Minibinder substitutions against a tail assembly chaperone

The target is a tail assembly chaperone, with this sequence: MSDNNAQNQNDALITDFKARLAERAKSRYPTGTLIRFNRKDDKGVKRKYAALFAAKRWWTTSVVRGIALMSDQQFFDMLASDEVTKVEVATDFQRIK

The starting minibinder is: QFFEDFGVEVESVEELKNLLERFVESIESGEPVPEEYREVLKSEEDIEIVKEGLKRMVKWFEE

Predicted complex (target, then binder):
């Protein structure tokens, strides 16, 4: 089926990309890693967030919302945004941007 | 959207702390948690890691 074949090719490329990101996260941030950061909301107010890497997801929380489960791709795309500052890793809360 | 609600909006760090503690208590007691979390927390090892990690997060927000 051509649609399924095109879907499978796209899924394979996406899976490979995610595997590369996961390998980077795994080699840099093992299970149990805590990261904290500030993020501006829609009104420009900076809020404190924290995220835990566990069960192959980033358990991300803030004062305004409960816990969001984010993939590696979603999480690192968020950290790269201009809205996020003061990114620190829990092992000594070292700033990395 | 980067975030999905746990089901409650919070207005303060203290409310967030209480929410996280209740979430941990629900996991420990075997009470239902939202389906998304149950599907991810299938092993006792993962459950323990999440419990301890969330407790550490709570201490961070107290700073």
């Amino acid at each position: 089926m051509s649609d399924n074949n095109a879907q499978n090719q796209n899924d394979a490329l996406i899976t490979d990309f995610k595997a590369r990101l996961a390998e980077r996260a795994k080699s840099r941030y093992p299970t149990g890693t805590l990261i904290r950061f500030n993020r501006k909301d829609d009104k420009g107010v900076k809020r404190k967030y924290a995220a835990l890497f566990a069960a192959k997801r980033w358990w991300t929380t803030s004062v305004v919302r409960g816990i969001a489960l984010m993939s590696d791709q979603q999480f690192f795309d968020m950290l790269a945004s201009d809205e996020v500052t003061k990114v620190e890793v829990a092992t000594d809360f070292q700033r990395i941007k | 959207q980067f975030f999905e609600d746990f089901g409650v909006e919070v207005e303060s760090v203290e409310e967030l702390k209480n929410l996280l503690e209740r979430f941990v208590e629900s996991i420990e007691s075997g009470e239902p948690v939202p389906e998304e979390y149950r599907e991810v927390l299938k092993s006792e090892e993962d459950i323990e890691i999440v419990k301890e990690g969330l407790k550490r997060m709570v201490k961070w927000f107290e700073e």

All structures and binding effects described here are computed, and none has been measured.

The starting binder serves as the template for the first mutant: Val8 to Ile, Glu35 to Lys and Gly53 to Ser. Val8 grazes target Gly66, Gly53 lies just within reach of target Leu34 and Leu52, and Glu35 has no steady partner. The modelled interaction gets weaker. No reliable pose emerges, so crowding by the added serine side chain is only one possibility.

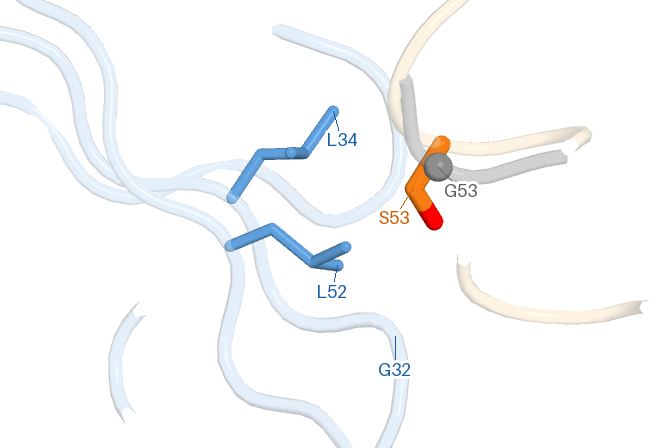
Binder Gly53 to Ser near target Gly32, Leu34 and Leu52, with the old residue gray, the new one orange and target residues blue. Each close-up shows one of several predicted models, with close polar atoms joined by dashes; the text goes by what most predictions agree on, which may be fewer bonds.

The next mutant combines Val13 to Met, Val50 to Met, Met57 to Ile and Trp60 to Asn. In the template, Val13 brushes target Val63, Val50 rests on target Trp59, Met57 covers target Leu34 and Ala50 through Leu52, and Trp60 lies against target Arg36 and Phe93. The calculation strongly disfavors the set and cannot place it with confidence. Disrupted packing along the binder's third helix is plausible, but no single substitution can be blamed.

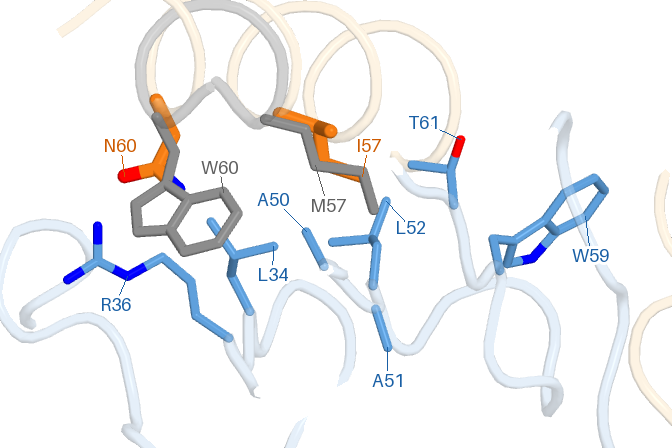
Binder Met57 to Ile and Trp60 to Asn, with target Leu34, Arg36, Ala50 and Leu52.

Phe3 to Ile, Glu11 to Tyr and Leu41 to Lys all fall in binder loops. Phe3 sits against target Tyr49, Thr60 and Ala68, Glu11 skims target Val63, and Leu41 meets target Trp59. Together they are predicted to impair binding severely. There is no dependable structure to inspect, though a charged lysine may be a poor replacement for leucine beside the target's indole ring.

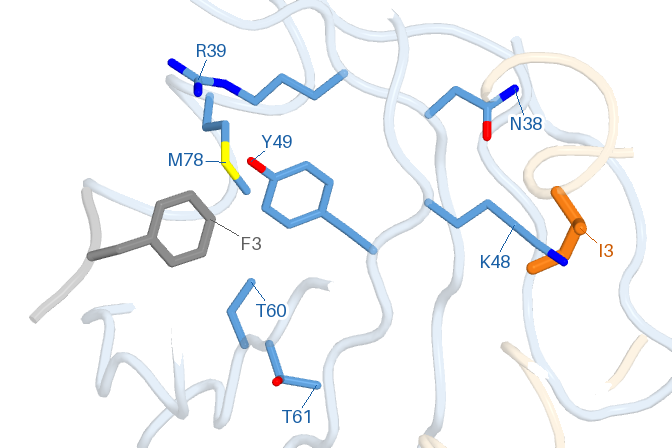
Binder Phe3 to Ile, laid onto the template's pose, near target Tyr49, Thr60 and Met78.

Phe3 to Ile now appears with Val8 to Ala and Trp60 to Tyr. The old phenylalanine contacts target Tyr49, Thr60 and Ala68, the valine just reaches target Gly66, and the tryptophan leans on target Arg36 and Phe93. The modelled interaction gets much stronger, and this mutant becomes the template. In a shifted pose, Tyr60 fits against target Leu34, Arg36 and Ala90 and hydrogen bonds to target Asp92. Ile3 has no lasting contact, and binder Leu54 eases off target Ile67. Binder Phe6, Ala8 and Val10 form backbone-to-backbone hydrogen bonds with target Ile67, Gly66 and Val63, respectively, while binder Glu9 meets target Val64. This strand-like pairing may outweigh the lost phenylalanine packing, although the three substitutions share the credit.

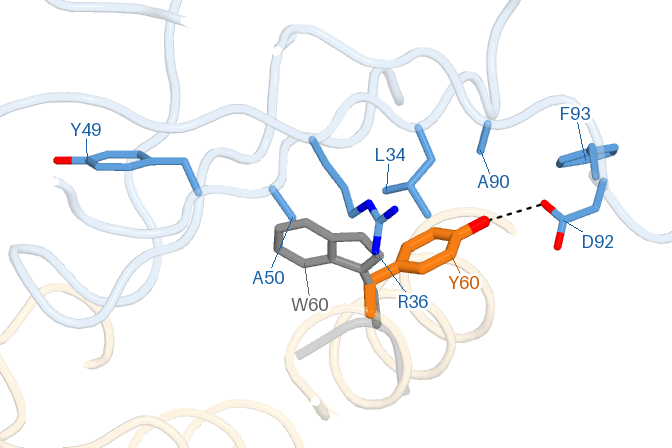
Binder Trp60 to Tyr among target Leu34, Arg36, Ala90, Asp92 and Phe93.

The new template receives Val13 to Met, Leu16 to His, Val50 to Trp and Phe61 to Asp. Val13 is marginally in contact with target Val63, Leu16 covers target Ser62, Val63 and Gly66, Val50 meets target Trp59, and Phe61 lies across target Lys48, Tyr49, Ala50 and Thr61. This mutant is heavily disfavored by the calculation, and its placement is uncertain. Making two hydrophobic contacts polar while greatly enlarging another probably spoils the fit.

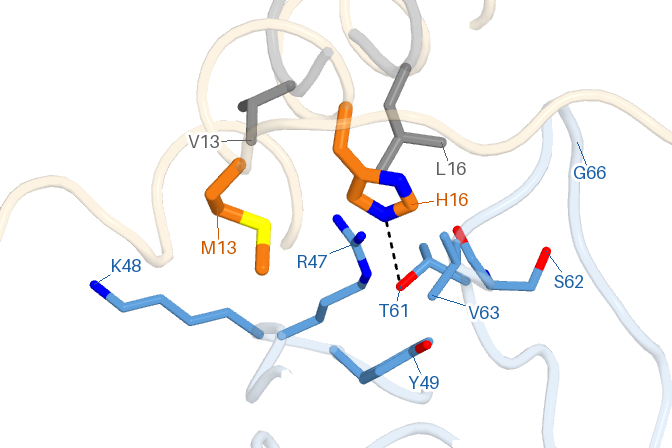
Binder Leu16 to His and Val13 to Met beside target Ser62, Val63 and Gly66.

Ser12 to Val, Val13 to Tyr and Leu16 to Asn cluster at the start of the first helix. Ser12 and Val13 lightly touch target Val63, while Leu16 sits on target Ser62, Val63 and Gly66. The modelled interaction gets far weaker. Val12 reaches target Arg47, Tyr13 meets target Lys48, and Asn16 hydrogen bonds to that lysine's backbone. Binder Glu36 also gains a salt bridge with target Arg65. However, the backbone bonds from binder Phe6 and Ala8 disappear, and the new contacts apparently cannot make up for them.

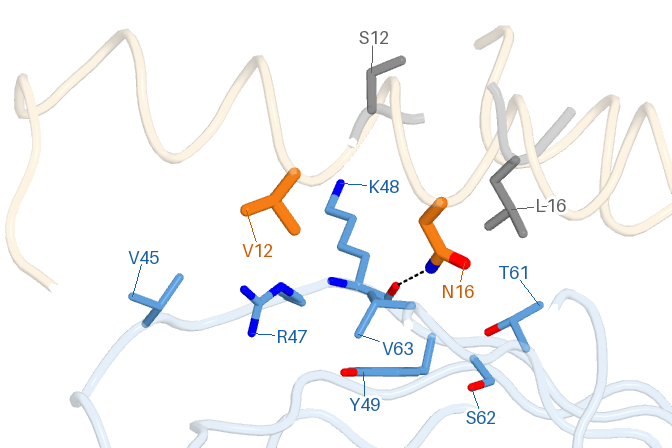
Binder Leu16 to Asn and Ser12 to Val near target Arg47, Lys48 and Val63.

Another mutant carries Ala8 to His, Val40 to Lys, Leu41 to Phe and Leu54 to Met. Ala8 pairs with the backbone of target Gly66, Val40 contacts target Arg57, Trp59 and Leu69, Leu41 shares that tryptophan, and Leu54 grazes target Leu52 and Ile67. The combination is predicted to impair binding greatly. His8 keeps the backbone bond and Phe41 still meets the tryptophan, but Lys40 puts a positive charge near target Arg57. Binder Tyr37 also loses its packing and hydrogen bond with target Ile67. Both the repulsion and this loss may contribute.

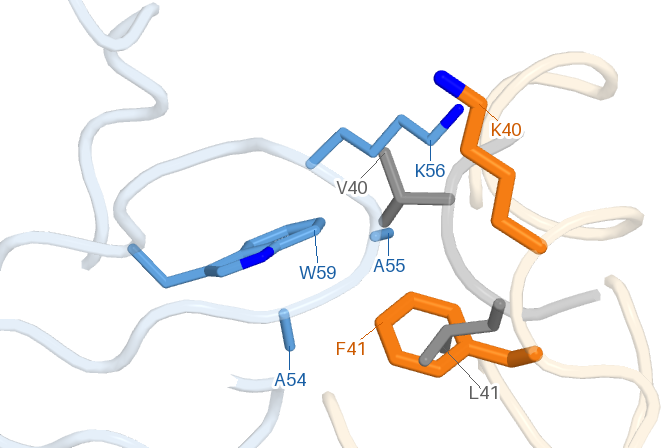
Binder Val40 to Lys and Leu41 to Phe near target Ala55 and Trp59, with the template laid onto the mutant's pose.

Next come Phe6 to Asn, Ala8 to Pro and Phe23 to Leu. Phe6 and Ala8 make backbone bonds to target Ile67 and Gly66, and Phe23 spans target Trp59 and Ile67. The calculation disfavors this mutant by a wide margin. All three new residues make only glancing contacts, and both backbone bonds are gone. Proline lacks an amide hydrogen and restricts the chain, which could disrupt the pairing, while leucine may be too small to fill the ring's place.

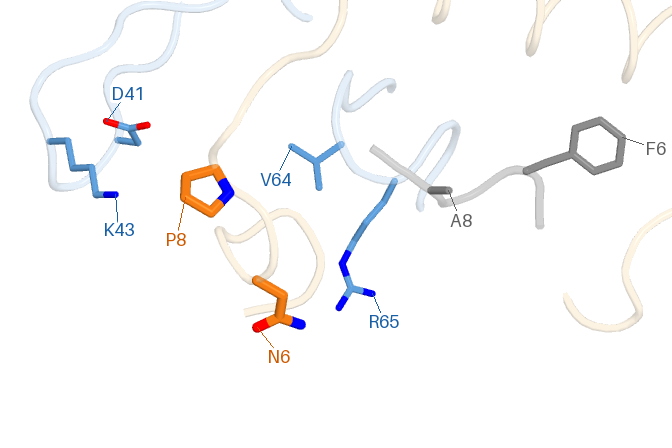
Binder Ala8 to Pro and Phe6 to Asn near target Val64 and Arg65, with the template laid onto the mutant's pose.

Val10 to Thr is tested with Leu19 to Ile and Arg56 to Asn. Val10 both packs and pairs with target Val63, Leu19 touches target Gly66 and Ile67, and Arg56 rests on target Phe93 while forming a salt bridge with target Asp92. A much weaker modelled interaction results. Thr10 loses the backbone bond, Ile19 keeps only the glycine contact, and Asn56 retains the phenylalanine contact without the salt bridge. Several small losses seem to add up.

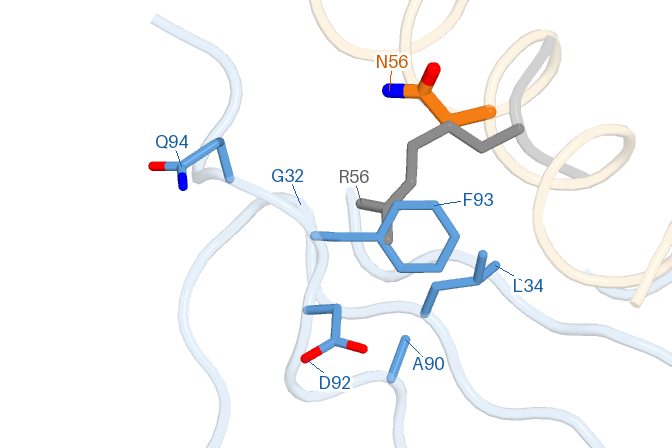
Binder Arg56 to Asn beside target Leu34, Asp92 and Phe93.

The following mutant has Gly7 to Leu, Leu41 to Val, Asp46 to Ser and Tyr60 to Phe. Gly7 skirts target Arg65 through Ile67, Leu41 meets target Trp59, and Asp46 touches target Ala55. Tyr60 contacts target Leu34, Arg36 and Ala90 and bonds to target Asp92. These substitutions are predicted to impair binding sharply, leaving no trustworthy pose. Removing the tyrosine hydroxyl or the flexible glycine within the paired loop could each be costly.

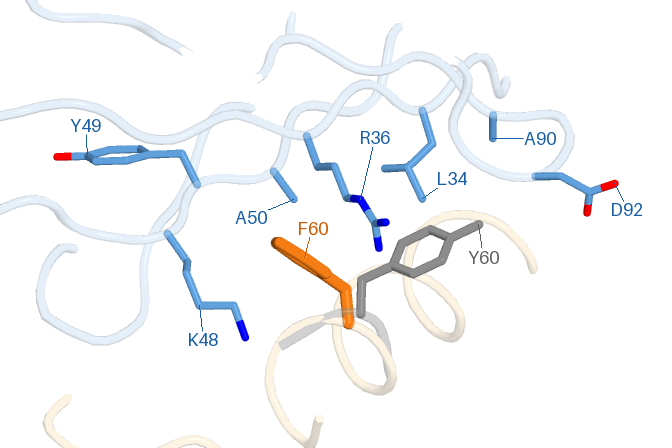
Binder Tyr60 to Phe with target Leu34, Arg36, Ala90 and Asp92.

Leu16 to Lys, Asp46 to Leu and Phe61 to Tyr are made together. Leu16 lies over target Ser62, Val63 and Gly66, Asp46 against target Ala55, and Phe61 on target Lys48 through Ala50 and Thr61. The modelled interaction gets far weaker, and the binder finds no well-defined position. Burying a charge at position 16 is a possible cause, but the individual effects cannot be separated.

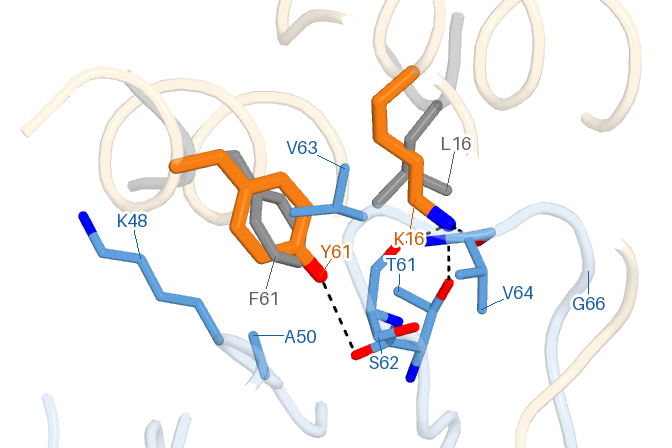
Binder Phe61 to Tyr and Leu16 to Lys near target Lys48, Ala50, Thr61 and Val63.

Glu36 to Val, Met57 to Trp and Phe61 to Gln follow. Glu36 only brushes target Leu69, whereas Met57 covers target Leu34, Ala50 through Leu52 and Thr61, next to Phe61 on target Lys48 through Ala50 and Thr61. The mutant is strongly disfavored by the calculation. Its contacts cannot be read reliably, but tryptophan may be too bulky for these strands, and glutamine offers no aromatic surface.

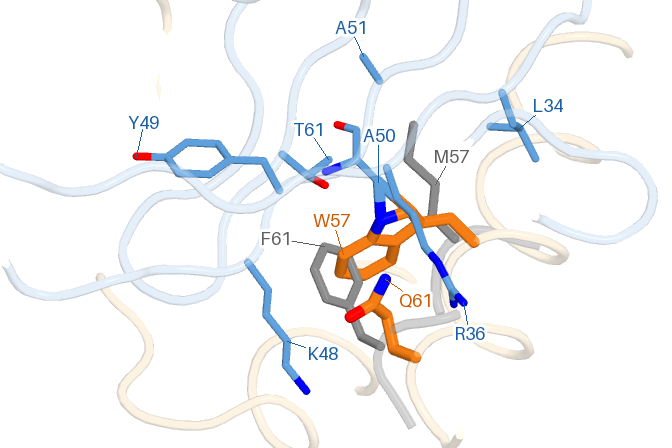
Binder Met57 to Trp and Phe61 to Gln with target Leu34, Lys48, Ala50 and Thr61.

The template next takes Leu20 to Ile, Asp46 to Gln and Leu54 to Ser. Leu20 contacts target Thr61 and Ile67, Asp46 meets target Ala55, and Leu54 sits at the fringe of target Leu52 and Ile67. Predicted binding is greatly impaired, with no convincing pose. Since Leu54 contributes little direct contact, serine might act by loosening the binder's own core, though that is conjecture.

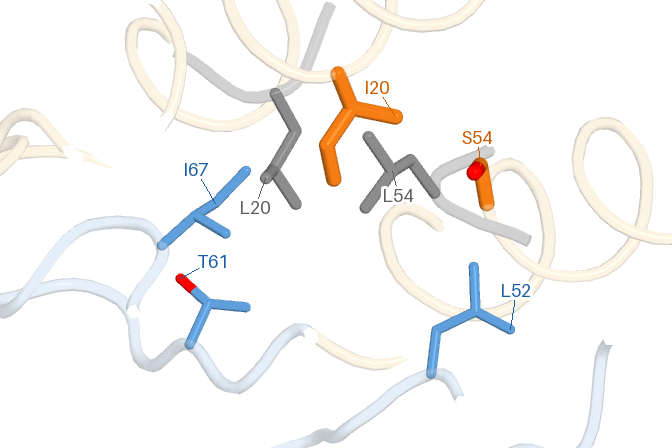
Binder Leu20 to Ile and Leu54 to Ser near target Leu52, Thr61 and Ile67.

Leu20 to Ile returns alongside Glu9 to Arg and Leu16 to Glu. Leu20 lies on target Thr61 and Ile67, Glu9 on target Val64, and Leu16 on target Ser62, Val63 and Gly66. The modelled interaction gets weaker. Arg9 gains a salt bridge with target Asp42, Glu16 contacts target Thr61 and Gly66, and Ile20 keeps target Ile67. The backbone bonds of binder Phe6 and Ala8 vanish, again suggesting that a new salt bridge is a poor trade for loop pairing.

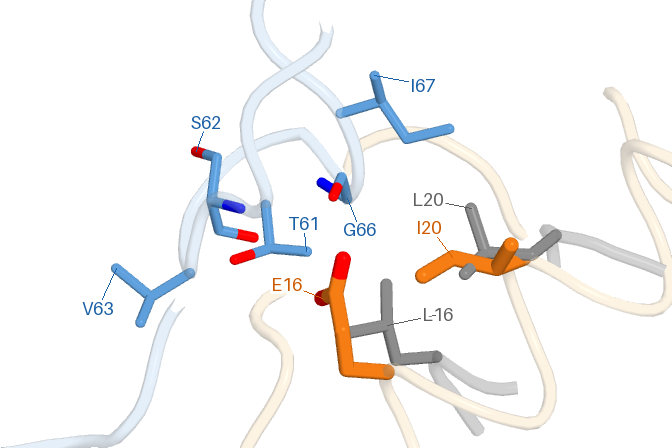
Binder Leu16 to Glu and Leu20 to Ile beside target Thr61, Val63, Gly66 and Ile67.

Another set comprises Glu9 to Pro, Val13 to Pro, Glu36 to Lys and Phe61 to Tyr. Glu9 rests on target Val64, Val13 and Glu36 graze target Val63 and Leu69, respectively, and Phe61 covers target Lys48 through Ala50 and Thr61. The calculation favors this mutant, and all four substitutions enter the template. Tyr61 retains most of the ring's packing and adds hydrogen bonds to the backbones of target Ala50 and Thr61 and to that threonine's side chain. The other three positions keep their contacts. Binder Phe6 now packs against target Ile67, and binder Tyr60 trades target Leu34 for target Lys48 and Ala50. Binder Ala8 loses its backbone bond, and binder Val40 leaves target Leu69. The well-partnered hydroxyl is a likely contributor, and the prolines may stiffen the chain, but neither effect is isolated. The earlier loss with Tyr61 probably came from its companion substitutions.

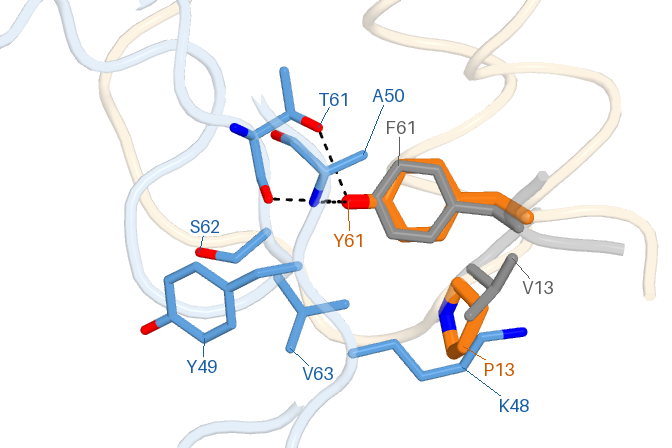
Binder Phe61 to Tyr and Val13 to Pro with target Lys48, Ala50, Thr61 and Val63.

On this template, Leu41 to Val, Val50 to Met, Arg56 to Tyr and Tyr60 to Glu are combined. Leu41 and Val50 both contact target Trp59, Arg56 touches target Leu34, and Tyr60 lies against target Arg36, Lys48 and Ala50. The set is predicted to impair binding severely and yields no reliable complex. Glutamate might seem suited to the nearby positive charges, but it gives up the ring's packing, and the fit around the target tryptophan may suffer too.

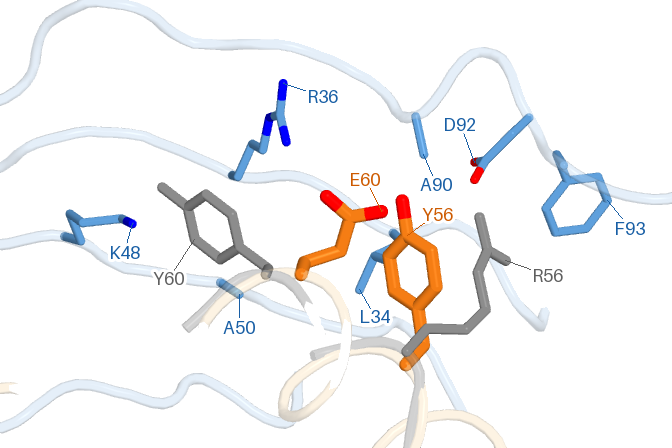
Binder Tyr60 to Glu and Arg56 to Tyr, laid onto the template's pose, near target Leu34, Arg36 and Lys48.

Ala8 to Gly, Leu16 to Ser, Tyr37 to Leu and Tyr61 to Met make up the next mutant. Ala8 skims target Arg65 and Gly66, and Leu16 covers target Ser62 and Val63. Both tyrosines combine packing with hydrogen bonding, Tyr37 around target Trp59, Ile67 and Leu69, and Tyr61 around target Lys48, Ala50 and Thr61. The modelled interaction gets much weaker. The pose moves, Gly8 disengages, and Ser16 bonds to the backbones of target Ser62 and Gly66. Leu37 and Met61 keep partial packing without hydrogen bonds, and binder Phe23 leaves target Trp59 and Ile67. The tyrosines may help hold the binder in register.

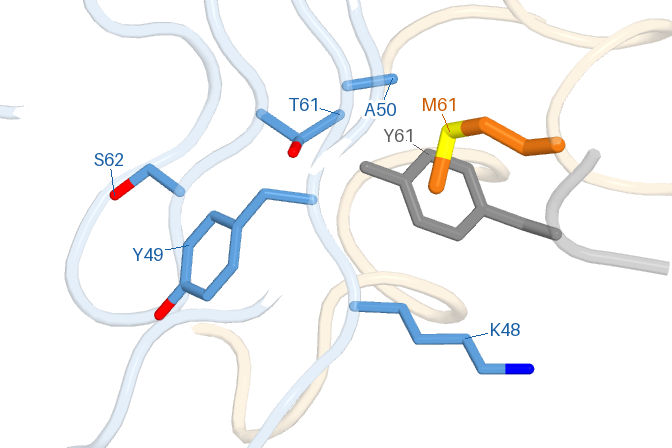
Binder Tyr61 to Met beside target Lys48, Ala50 and Thr61.

Pro9 to Phe is joined by Tyr37 to Ile, Val40 to Tyr and Met57 to Leu. Pro9 touches target Val64, Tyr37 engages target Trp59, Ile67 and Leu69, Val40 meets target Arg57 and Trp59, and Met57 spans target Leu34, Ala50 through Leu52 and Thr61. The calculation heavily disfavors the combination. Phe9 finds no stable partner, Ile37 keeps only target Trp59, Tyr40 exchanges that tryptophan for target Leu69, and Leu57 misses target Leu52 and Thr61. Binder Val10 loses its backbone bond as well. New contacts at the binder's amino terminus apparently cannot offset such widespread losses.

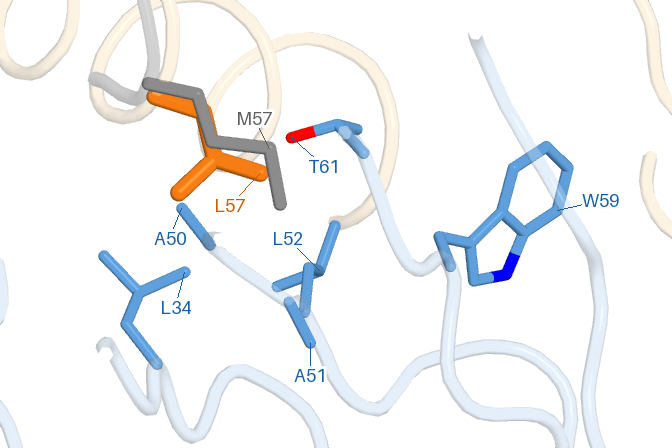
Binder Met57 to Leu among target Leu34, Ala50, Ala51, Leu52 and Thr61.

Glu44 to Lys, Met57 to Ile and Glu63 to Gln are tried together. Glu44 has no regular target contact, Glu63 just reaches target Arg36 and Lys48, and Met57 occupies the same patch around target Ala50. The modelled interaction is essentially unchanged, so the template stays. Ile57 keeps all of methionine's partners except target Leu52, neither Lys44 nor Gln63 engages the target steadily, and binder Pro9 slips off target Val64. Isoleucine appears tolerable here, hinting that the earlier mutant containing it suffered from its other substitutions, although the template then was different.

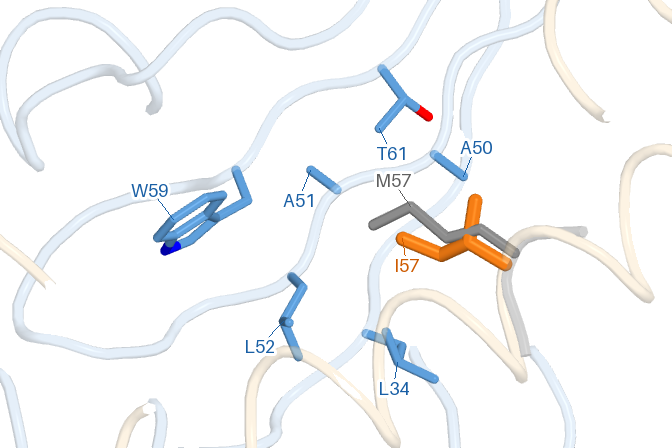
Binder Met57 to Ile among target Leu34, Ala50, Ala51, Leu52 and Thr61.

The best design carries Phe3 to Ile, Val8 to Ala and Trp60 to Tyr, followed by Glu9 to Pro, Val13 to Pro, Glu36 to Lys and Phe61 to Tyr. Its interface is confidently modelled, and its predicted binding is far better than that of the start. Its sequence is: QFIEDFGAPVESPEELKNLLERFVESIESGEPVPEKYREVLKSEEDIEIVKEGLKRMVKYYEE

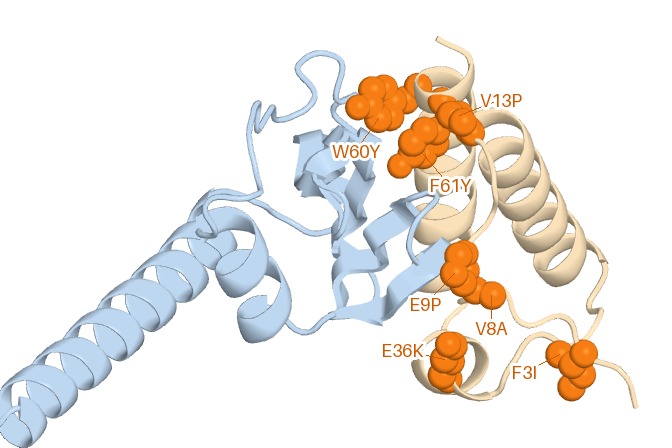
The whole final complex, with the target pale blue, the binder pale orange and side chains that differ from the start as orange spheres.

For this target, the predictions favor a closely fitted hydrophobic face over its strands. Binder Leu19, Leu20, Phe23, Tyr37, Val40, Leu41 and Val50 together cover target Trp59 and Ile67, while binder Leu16 covers target Ser62 and Val63. Binder position 57 suits a medium-sized nonpolar side chain, methionine or apparently isoleucine, against target Leu34, Ala50 and Ala51. Tyrosine is favored at binder positions 37, 60 and 61. All three supply ring packing, and those at 37 and 61 also hydrogen bond to the target backbone. The calculation further favors a loop that pairs binder Phe6 and Val10 with the backbones of target Ile67 and Val63.

Because every mutant carries several substitutions, the things to avoid are inferred from patterns. The predictions disfavor sets that put polar or charged residues at binder position 16, replace Leu41 or Val50, remove the rings at 37, 60 or 61, or bring a positive charge close to target Arg57. They also disfavor gaining a salt bridge at the cost of the loop's backbone pairing.